Side-chain substitutions in an antibody Fv against an Asp23/Gls24 family protein

The target is an Asp23/Gls24 family envelope stress response protein from Actinomycetota: MSEQIEIDGTTLSPAVLEKIVSVAATGIDGVSALGGAGIAGLVQKAGRHEIDVALDESGGIVVTIHIQVTYGRPIRDIAADVRCAVSDAITGQVGRPVSAVDIFVDAISFDE

The starting binder is an antibody Fv: VH: EVQLVQSGAEVKKPGESLKISCKGSGYTFIDNFIGWVRQMPGKGLEWMGIINLNDSKARYSPSFQGQVTISADKSISTAYLQWSSLKASDTAMYYCARWDYLENTLVFWGQGTLVTVSS VL: DIVMTQSPDSLAVSLGERATINCKSSQSSRYKEDSKPEVAWYQQKPGQPPKLLIYWADTLLSGVPDRFSGSGSGTDFTLTISSLQAEDVAVYYCQQNLNGPYTFGQGTKVEIK

Here is the predicted structure of the unmutated complex.
């Protein structure tokens, strides 16, 4: 994510915003990793971010996130948990409304 | 279109080995999982286990752990179910099925492989 | 393992009449309180492999006739065929798919009376 977000005179860097999202998402049971498949991840695109944080026209935050999920876990519920955790983290730490959390499931694996 | 084609019926004697196959046509990087289900004559369905064709990792139902081997050959989109020493009680119909991640269920099923083990 | 117990074991129903099959799980079928139940129903006609009818307890797979419906929450689930047709003669299985290993009910045979 390349956008900067200003909160009460403070500018939050893209790296800080992406870290907030990353911590929230990876804390959810059923999310095994961010981004592409394990070994297949050898062809992961250079410079591709697993997380994008942007502002919409109303000033709300739009998050795009790529995750890997655990086999047999209900993906709809995992996605809902990720949405809630990311929304709560952004609201609590950034102080802006969240307009969307767009989740892409890139891979599925067994628990290790 | 997703199709699962299983190997033909087998007639074996106790103590013999056997490997049956399930060849799939399918696409995706995301979900390439094949499960195995046993149905003994006149009985219900029993979950045996599942394999991820992408990495050949398998998980077994406790009742079948150590009783069979589930394996795969990704290059030909094929899963295998294998016995090192068959018993008469292994006589059953064996189905493979493709797991679908969206519904978390077994949507596509093979035609079944009848295995008969008798002296 | 989660045990799925079906009732009745067999059921004879006149054409056009309602058939009701019950399934009880030994534990909750929900990942979370507000999650859909991870319960599926399969139909197996004589000489054929099983066919998925319903997932999440009440959601029909595309292409399944709307005379089939599912309901239930907690541990008690029901498959209903509102108006039995000749082609519905089959064995029906419930399955939990929340906690590995997946487990099936013992099956309910539906016949025409």
């Amino acid at each position: 994510m390349s956008e900067q977000i200003e909160i009460d005179g403070t500018t939050l860097s893209p790296a800080v915003l992406e870290k907030i999202v990353s911590v929230a998402a990876t804390g959810i049971d059923g999310v095994s990793a961010l981004g592409g498949a394990g070994i297949a991840g050898l062809v992961q695109k250079a410079g591709r971010h697993e997380i994008d944080v942007a502002l919409d026209e109303s000033g709300g935050i739009v998050v795009t996130i790529h995750i890997q999920v655990t086999y047999g876990r209900p993906i709809r519920d995992i996605a809902a948990d990720v949405r809630c955790a990311v929304s709560d983290a952004i609201t609590g730490q950034v102080g802006r409304p969240v307009s969307a959390v767009d989740i892409f499931v890139d891979a599925i694996s067994f628990d290790e | 279109e997703v199709q699962l084609v299983q190997s033909g019926a087998e007639v074996k004697k106790p103590g013999e080995s056997l490997k049956i196959s399930c060849k799939g046509s399918g696409y995706t990087f995301i979900d390439n999982f094949i499960g195995w289900v046993r149905q003994m004559p006149g009985k219900g369905l029993e979950w045996m286990g599942i394999i991820n064709l992408n990495d050949s990792k398998a998980r077994y139902s406790p009742s079948f752990q150590g009783q069979v081997t589930i394996s795969a050959d990704k290059s030909i989109s094929t899963a295998y179910l294998q016995w090192s020493s068959l018993k008469a009680s292994d006589t059953a119909m064996y189905y493979c099925a493709r797991w679908d991640y969206l519904e978390n269920t077994l949507v596509f099923w093979g035609q079944g492989t009848l295995v008969t083990v008798s002296s | 393992d989660i045990v799925m117990t079906q009732s009745p074991d067999s059921l004879a129903v006149s054409l056009g009449e309602r058939a009701t099959i019950n399934c009880k799980s030994s534990q909750s079928s929900r990942y979370k309180e507000d999650s859909k139940p991870e319960v599926a129903w399969y139909q197996q006609k004589p000489g054929q492999p099983p066919k998925l009818l319903i997932y999440w307890a009440d959601t029909l797979l595309s292409g399944v006739p709307d005379r089939f419906s599912g309901s239930g929450s907690g541990t008690d689930f029901t498959l209903t065929i509102s108006s039995l047709q000749a082609e519905d003669v089959a064995v029906y299985y419930c399955q939990q798919n929340l906690n590995g290993p997946y487990t099936f009910g013992q099956g309910t045979k539906v016949e025409i009376k």

Heavy- and light-chain residues carry the prefixes H: and L:, target residues have none, and numbering is sequential along each chain. All structures and effects on binding are computed, not measured.

The site has a largely hydrophobic part and a charged part. The target's loop residues Y71, I108 and F110, with nearby I75, meet apolar heavy-chain side chains including H:F33, H:I50, H:W99 and H:Y101. The light chain's CDR-L1 faces P74 and a helix bearing R76, D77 and D81. Each design is compared with its parent, the best design up to that point.

The substitution L:L98→P in CDR-L3 has a positive predicted effect, and this design becomes the parent. Leucine only grazes G72 and P74, and proline grazes G72 alone. L:E38 also loses its packing against P74, and L:Y102 its hydrogen bond to Y71, so the contacts do not explain the gain.

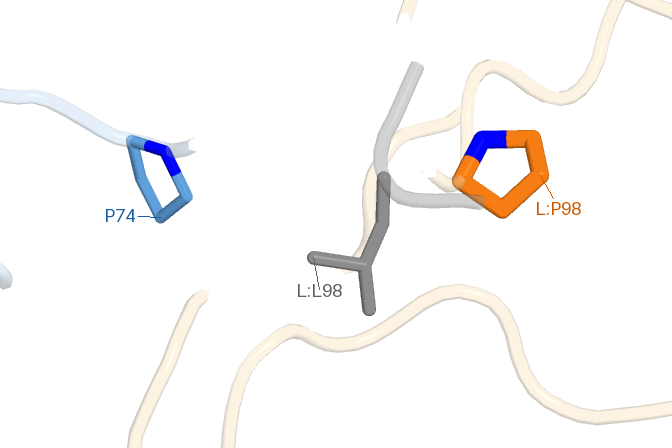
L:L98→P near P74, with the old side chain gray, the new one orange and the target blue. Each close-up shows one of several predicted models, with close polar atoms joined by dashes; the text counts only contacts that most of the models share.

For H:I50→V/H:L53→M/L:S35→R, the predicted effect is strongly negative. In CDR-H2, valine keeps the contacts with Y71 and F110, while neither residue at H:53 engages the target. In CDR-L1, arginine replaces serine's hydrogen bond to D77 with a salt bridge and reaches A80. These apparently favorable contacts leave the loss unexplained.

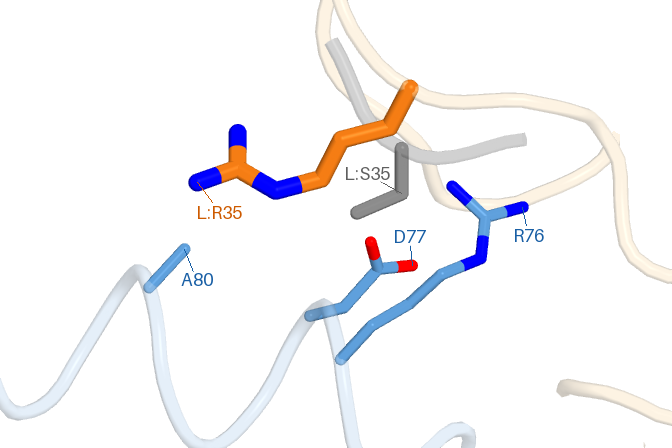
L:S35→R beside R76, D77 and A80, with the old binder superimposed on the new pose.

H:F33→L/H:D55→P/L:S35→V has a strongly negative predicted effect, and the complex cannot be modelled reliably. In the parent, H:F33 of CDR-H1 lies against Y71, I108 and F110, H:D55 skims A40, and L:S35 hydrogen-bonds to D77. Losing the ring or the hydroxyl could be responsible, as could constraining CDR-H2 with proline.

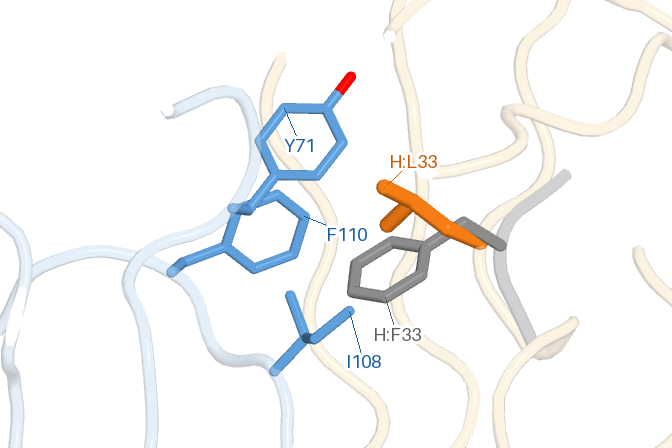
H:F33→L overlaid on the parent's pose, with Y71, I108 and F110.

With H:E103→L/L:Y31→Q/L:P101→E, the predicted effect is positive, and all three substitutions are carried forward. None of the new residues holds a steady target contact, although L:Y31 previously packed against R73, P74 and D77 and bonded to the D29 backbone. Elsewhere, the L:G100 backbone gains hydrogen bonds to Y71 and G72 and L:E38 returns to P74, while H:R59 and H:N104 lose their bonds to D111 and G72, respectively. A closer fit of CDR-L3 may underlie the gain, which cannot be assigned to one substitution.

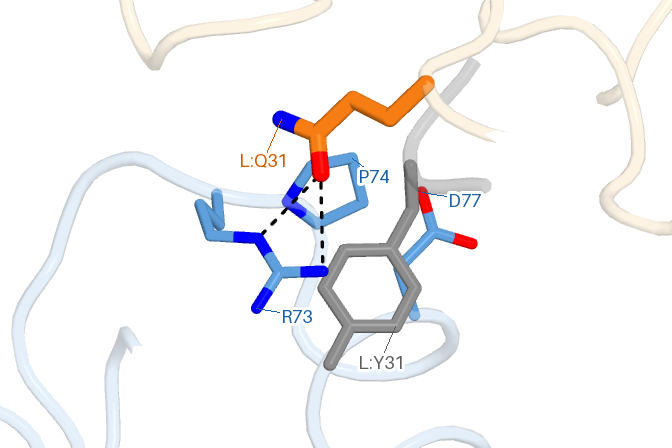
L:Y31→Q near R73, P74 and D77, with the old binder superimposed on the new pose.

The predicted effect of H:D31→Y/H:F33→E, both in CDR-H1, is strongly negative, leaving no dependable binding mode. H:D31 has no stable contact in the parent, whereas H:F33 sits among Y71, I108 and F110. Burying a carboxylate in place of that ring is a plausible cause, though the tyrosine may contribute.

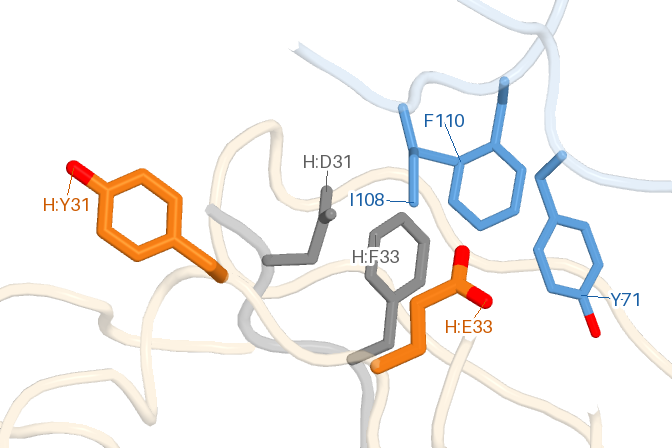
H:D31→Y/H:F33→E overlaid on the parent's pose, with Y71, I108 and F110.

H:I30→E/H:K57→N/L:E38→L gives a negative predicted effect. Isoleucine in CDR-H1 covers V105, D106, A107 and I108, but glutamate merely brushes I108. The other two positions keep their respective partners, F110 and P74. Reduced packing at H:30 and a lost bond between L:G100 and G72 may outweigh any relief from removing the charge of L:E38 near D77.

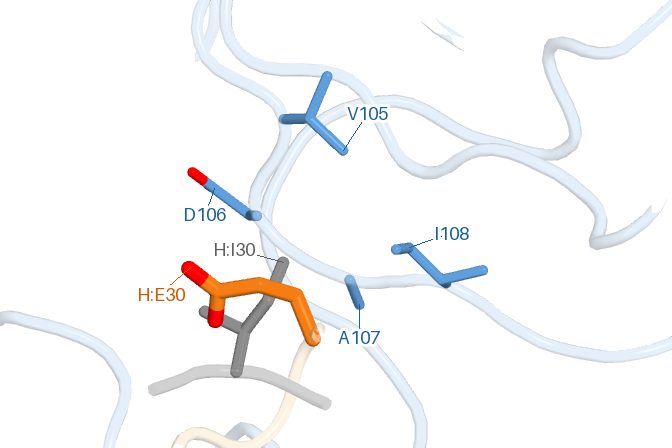
H:I30→E beside V105, D106, A107 and I108.

For L:Q31→Y/L:P98→L/L:N99→G, the predicted effect is roughly neutral, and the parent stays. The restored tyrosine hydrogen-bonds to R73 and rests against D77, the restored leucine meets P74, and L:99 remains at the fringe of G72. Added contacts therefore need not improve a design.

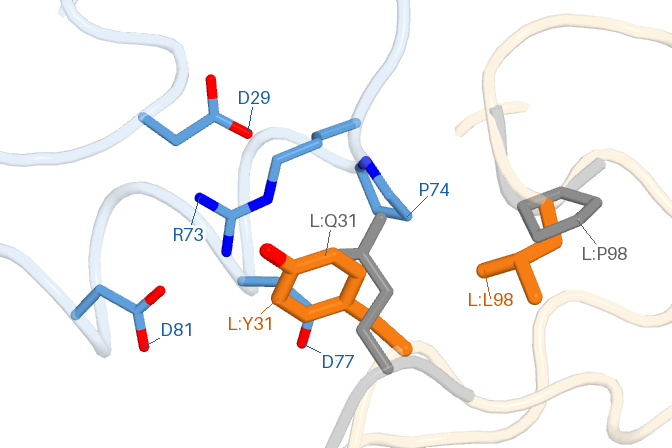
L:Q31→Y/L:P98→L with D29, R73, P74, D77 and D81.

On its own, H:R59→V in CDR-H2 has a strongly negative predicted effect and leaves the Fv's placement uncertain. The parent's arginine lies along Y71 and F110 and hydrogen-bonds to the Y71 backbone. Valine's side chain cannot donate that bond and probably lacks the reach for equivalent packing.

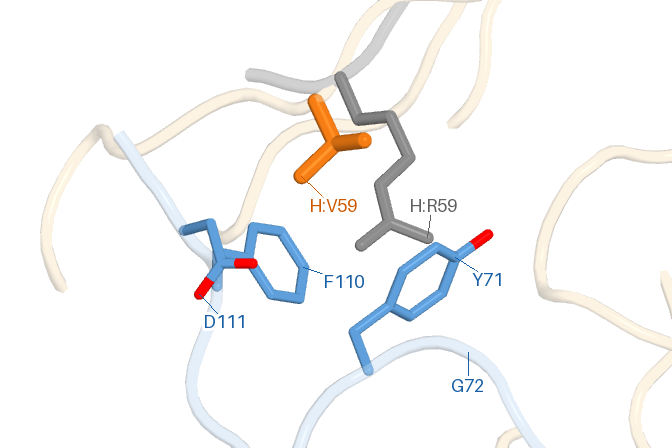
H:R59→V with Y71, G72, F110 and D111.

The pair H:R59→K/L:E38→R is strongly negative in its predicted effect. Lysine retains packing with Y71 and F110 but lacks the backbone hydrogen bond, which suggests a role for the guanidinium group. However, arginine at L:38, while still contacting P74, reverses a charge near the helix, so the two contributions cannot be separated.

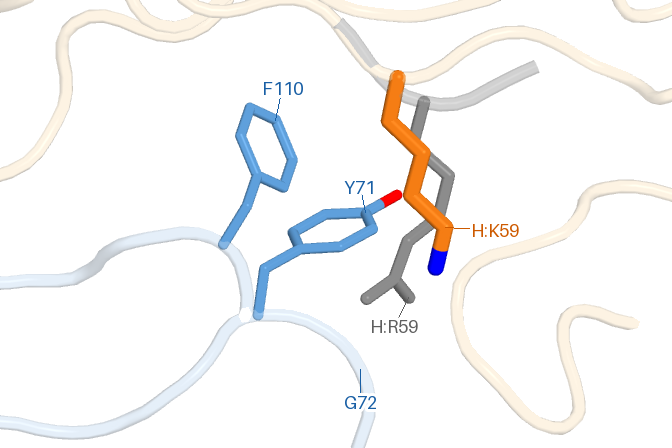
H:R59→K with Y71, G72 and F110.

H:F29→S/L:S35→A has a positive predicted effect and becomes the parent. Position H:29 in CDR-H1 has no persistent target contact before or after, and L:35 stays in marginal contact with D77. H:R59 regains its hydrogen bond to the D111 backbone. An indirect adjustment of the loops is possible, but the substituted residues' own contacts offer no explanation.

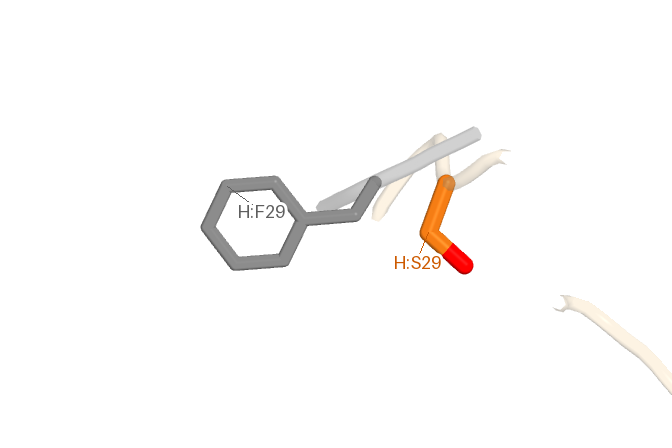
H:F29→S, with no target residue close enough to be drawn.

With L:G100→Y in CDR-L3, the predicted effect is strongly negative, and no reliable complex emerges. Glycine's backbone hydrogen-bonds to Y71 and to the backbone of G72. So close an approach probably leaves no room for an aromatic ring, or requires a conformation that glycine adopts more easily.

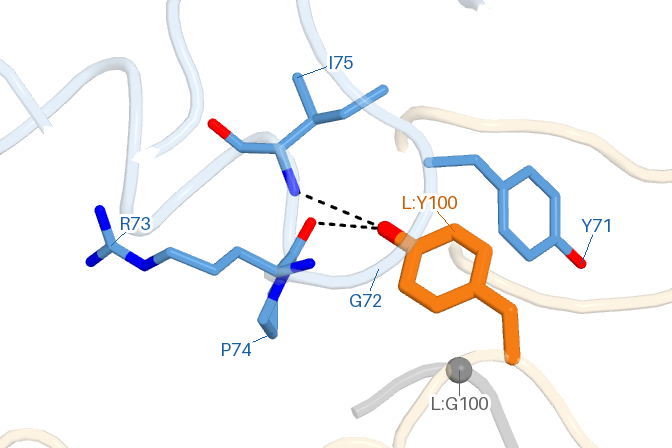
L:G100→Y beside the target segment from Y71 to I75.

The design H:R59→I/H:Y101→F has a strongly negative predicted effect. Isoleucine contacts Y71 and F110 but cannot reproduce arginine's bond to D111. In CDR-H3, phenylalanine keeps I75 and I108 and adds V105. Meanwhile H:N52 loses its bond to the I108 backbone, and H:F33 parts from Y71. The earlier H:59 variants make the missing arginine the likelier cause, without excluding the missing hydroxyl.

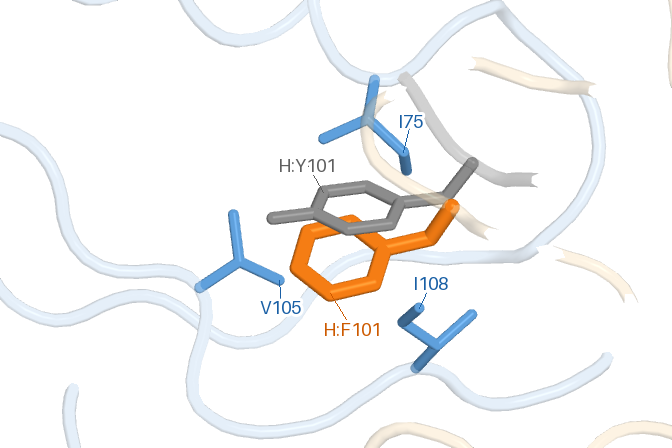
H:Y101→F with I75, V105 and I108.

For H:W99→K in CDR-H3, the predicted effect is strongly negative. Tryptophan spans Y71 and I108, whereas lysine engages only Y71, through packing and a hydrogen bond. That bond apparently cannot repay the loss of a broad ring and the placement of a charge in apolar surroundings.

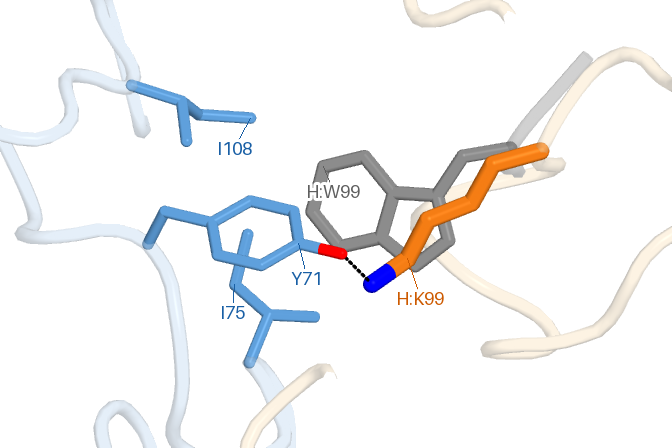
H:W99→K with Y71, I75 and I108.

H:F33→L/L:R30→Q produces a negative predicted effect. Leucine holds Y71 and F110 but no longer reaches I108, and glutamine in CDR-L1 gives up arginine's salt bridge to D77. H:R59 also loses its bond to D111. Any of these losses may contribute.

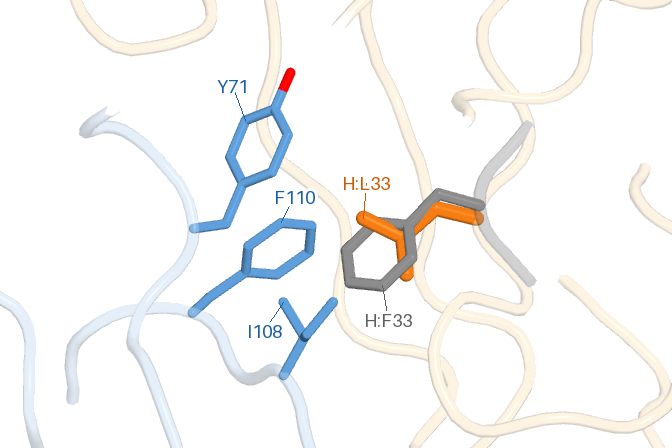
H:F33→L with Y71, I108 and F110.

The predicted effect of L:K32→S/L:E38→N in CDR-L1 is essentially neutral, so the parent is retained. Serine drops the salt bridge to D81, and asparagine drops the one to R76 while only skimming P74. These ion pairs may contribute little overall, as is common when water competes for the charges.

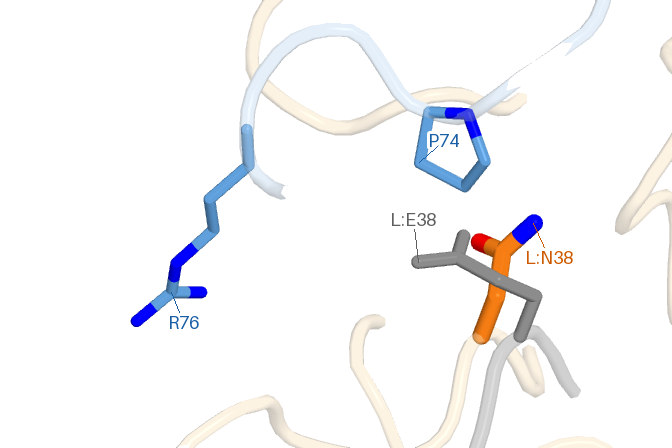
L:E38→N with P74 and R76.

The best design overall carries H:F29→S/H:E103→L/L:Y31→Q/L:S35→A/L:L98→P/L:P101→E. Relative to the start, their combined predicted effect is strongly positive, and the interface is modelled with confidence.

Its sequence is: VH: EVQLVQSGAEVKKPGESLKISCKGSGYTSIDNFIGWVRQMPGKGLEWMGIINLNDSKARYSPSFQGQVTISADKSISTAYLQWSSLKASDTAMYYCARWDYLLNTLVFWGQGTLVTVSS VL: DIVMTQSPDSLAVSLGERATINCKSSQSSRQKEDAKPEVAWYQQKPGQPPKLLIYWADTLLSGVPDRFSGSGSGTDFTLTISSLQAEDVAVYYCQQNPNGEYTFGQGTKVEIK

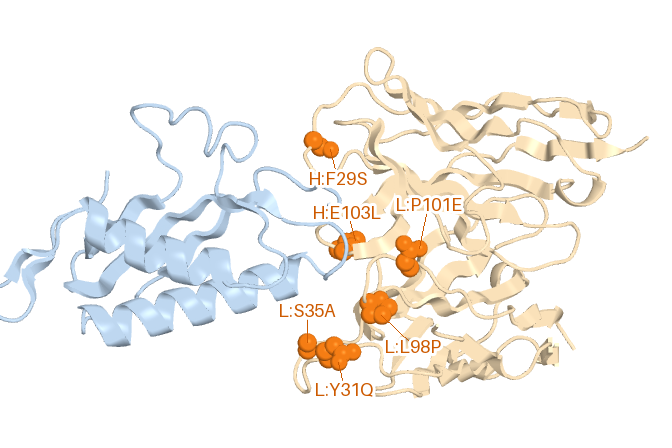
The final complex, with the target pale blue, the binder pale orange and side chains that differ from the start as orange spheres.

The predictions favor a binder that covers Y71, I108 and F110 with large apolar side chains: aromatics at H:33 and H:99, supported by H:I30, H:I50 and H:Y101. They also favor arginine at H:59, which combines packing with a hydrogen bond to the target backbone, and glycine at L:100, whose own backbone meets Y71 and G72. Single substitutions support the choices at H:59, H:99 and L:100, while the evidence for H:30 and H:33 comes from combinations. At the charged helix, L:R30 may help by pairing with D77, but the salt bridges of L:K32 and L:E38 appear jointly dispensable.

The changes to avoid, by these predictions, are new charges against the hydrophobic patch, smaller replacements for its aromatic partners, loss of H:R59 and bulk at L:100. The predicted gains come from substitutions that leave this core intact and whose new side chains make little or no contact with the target.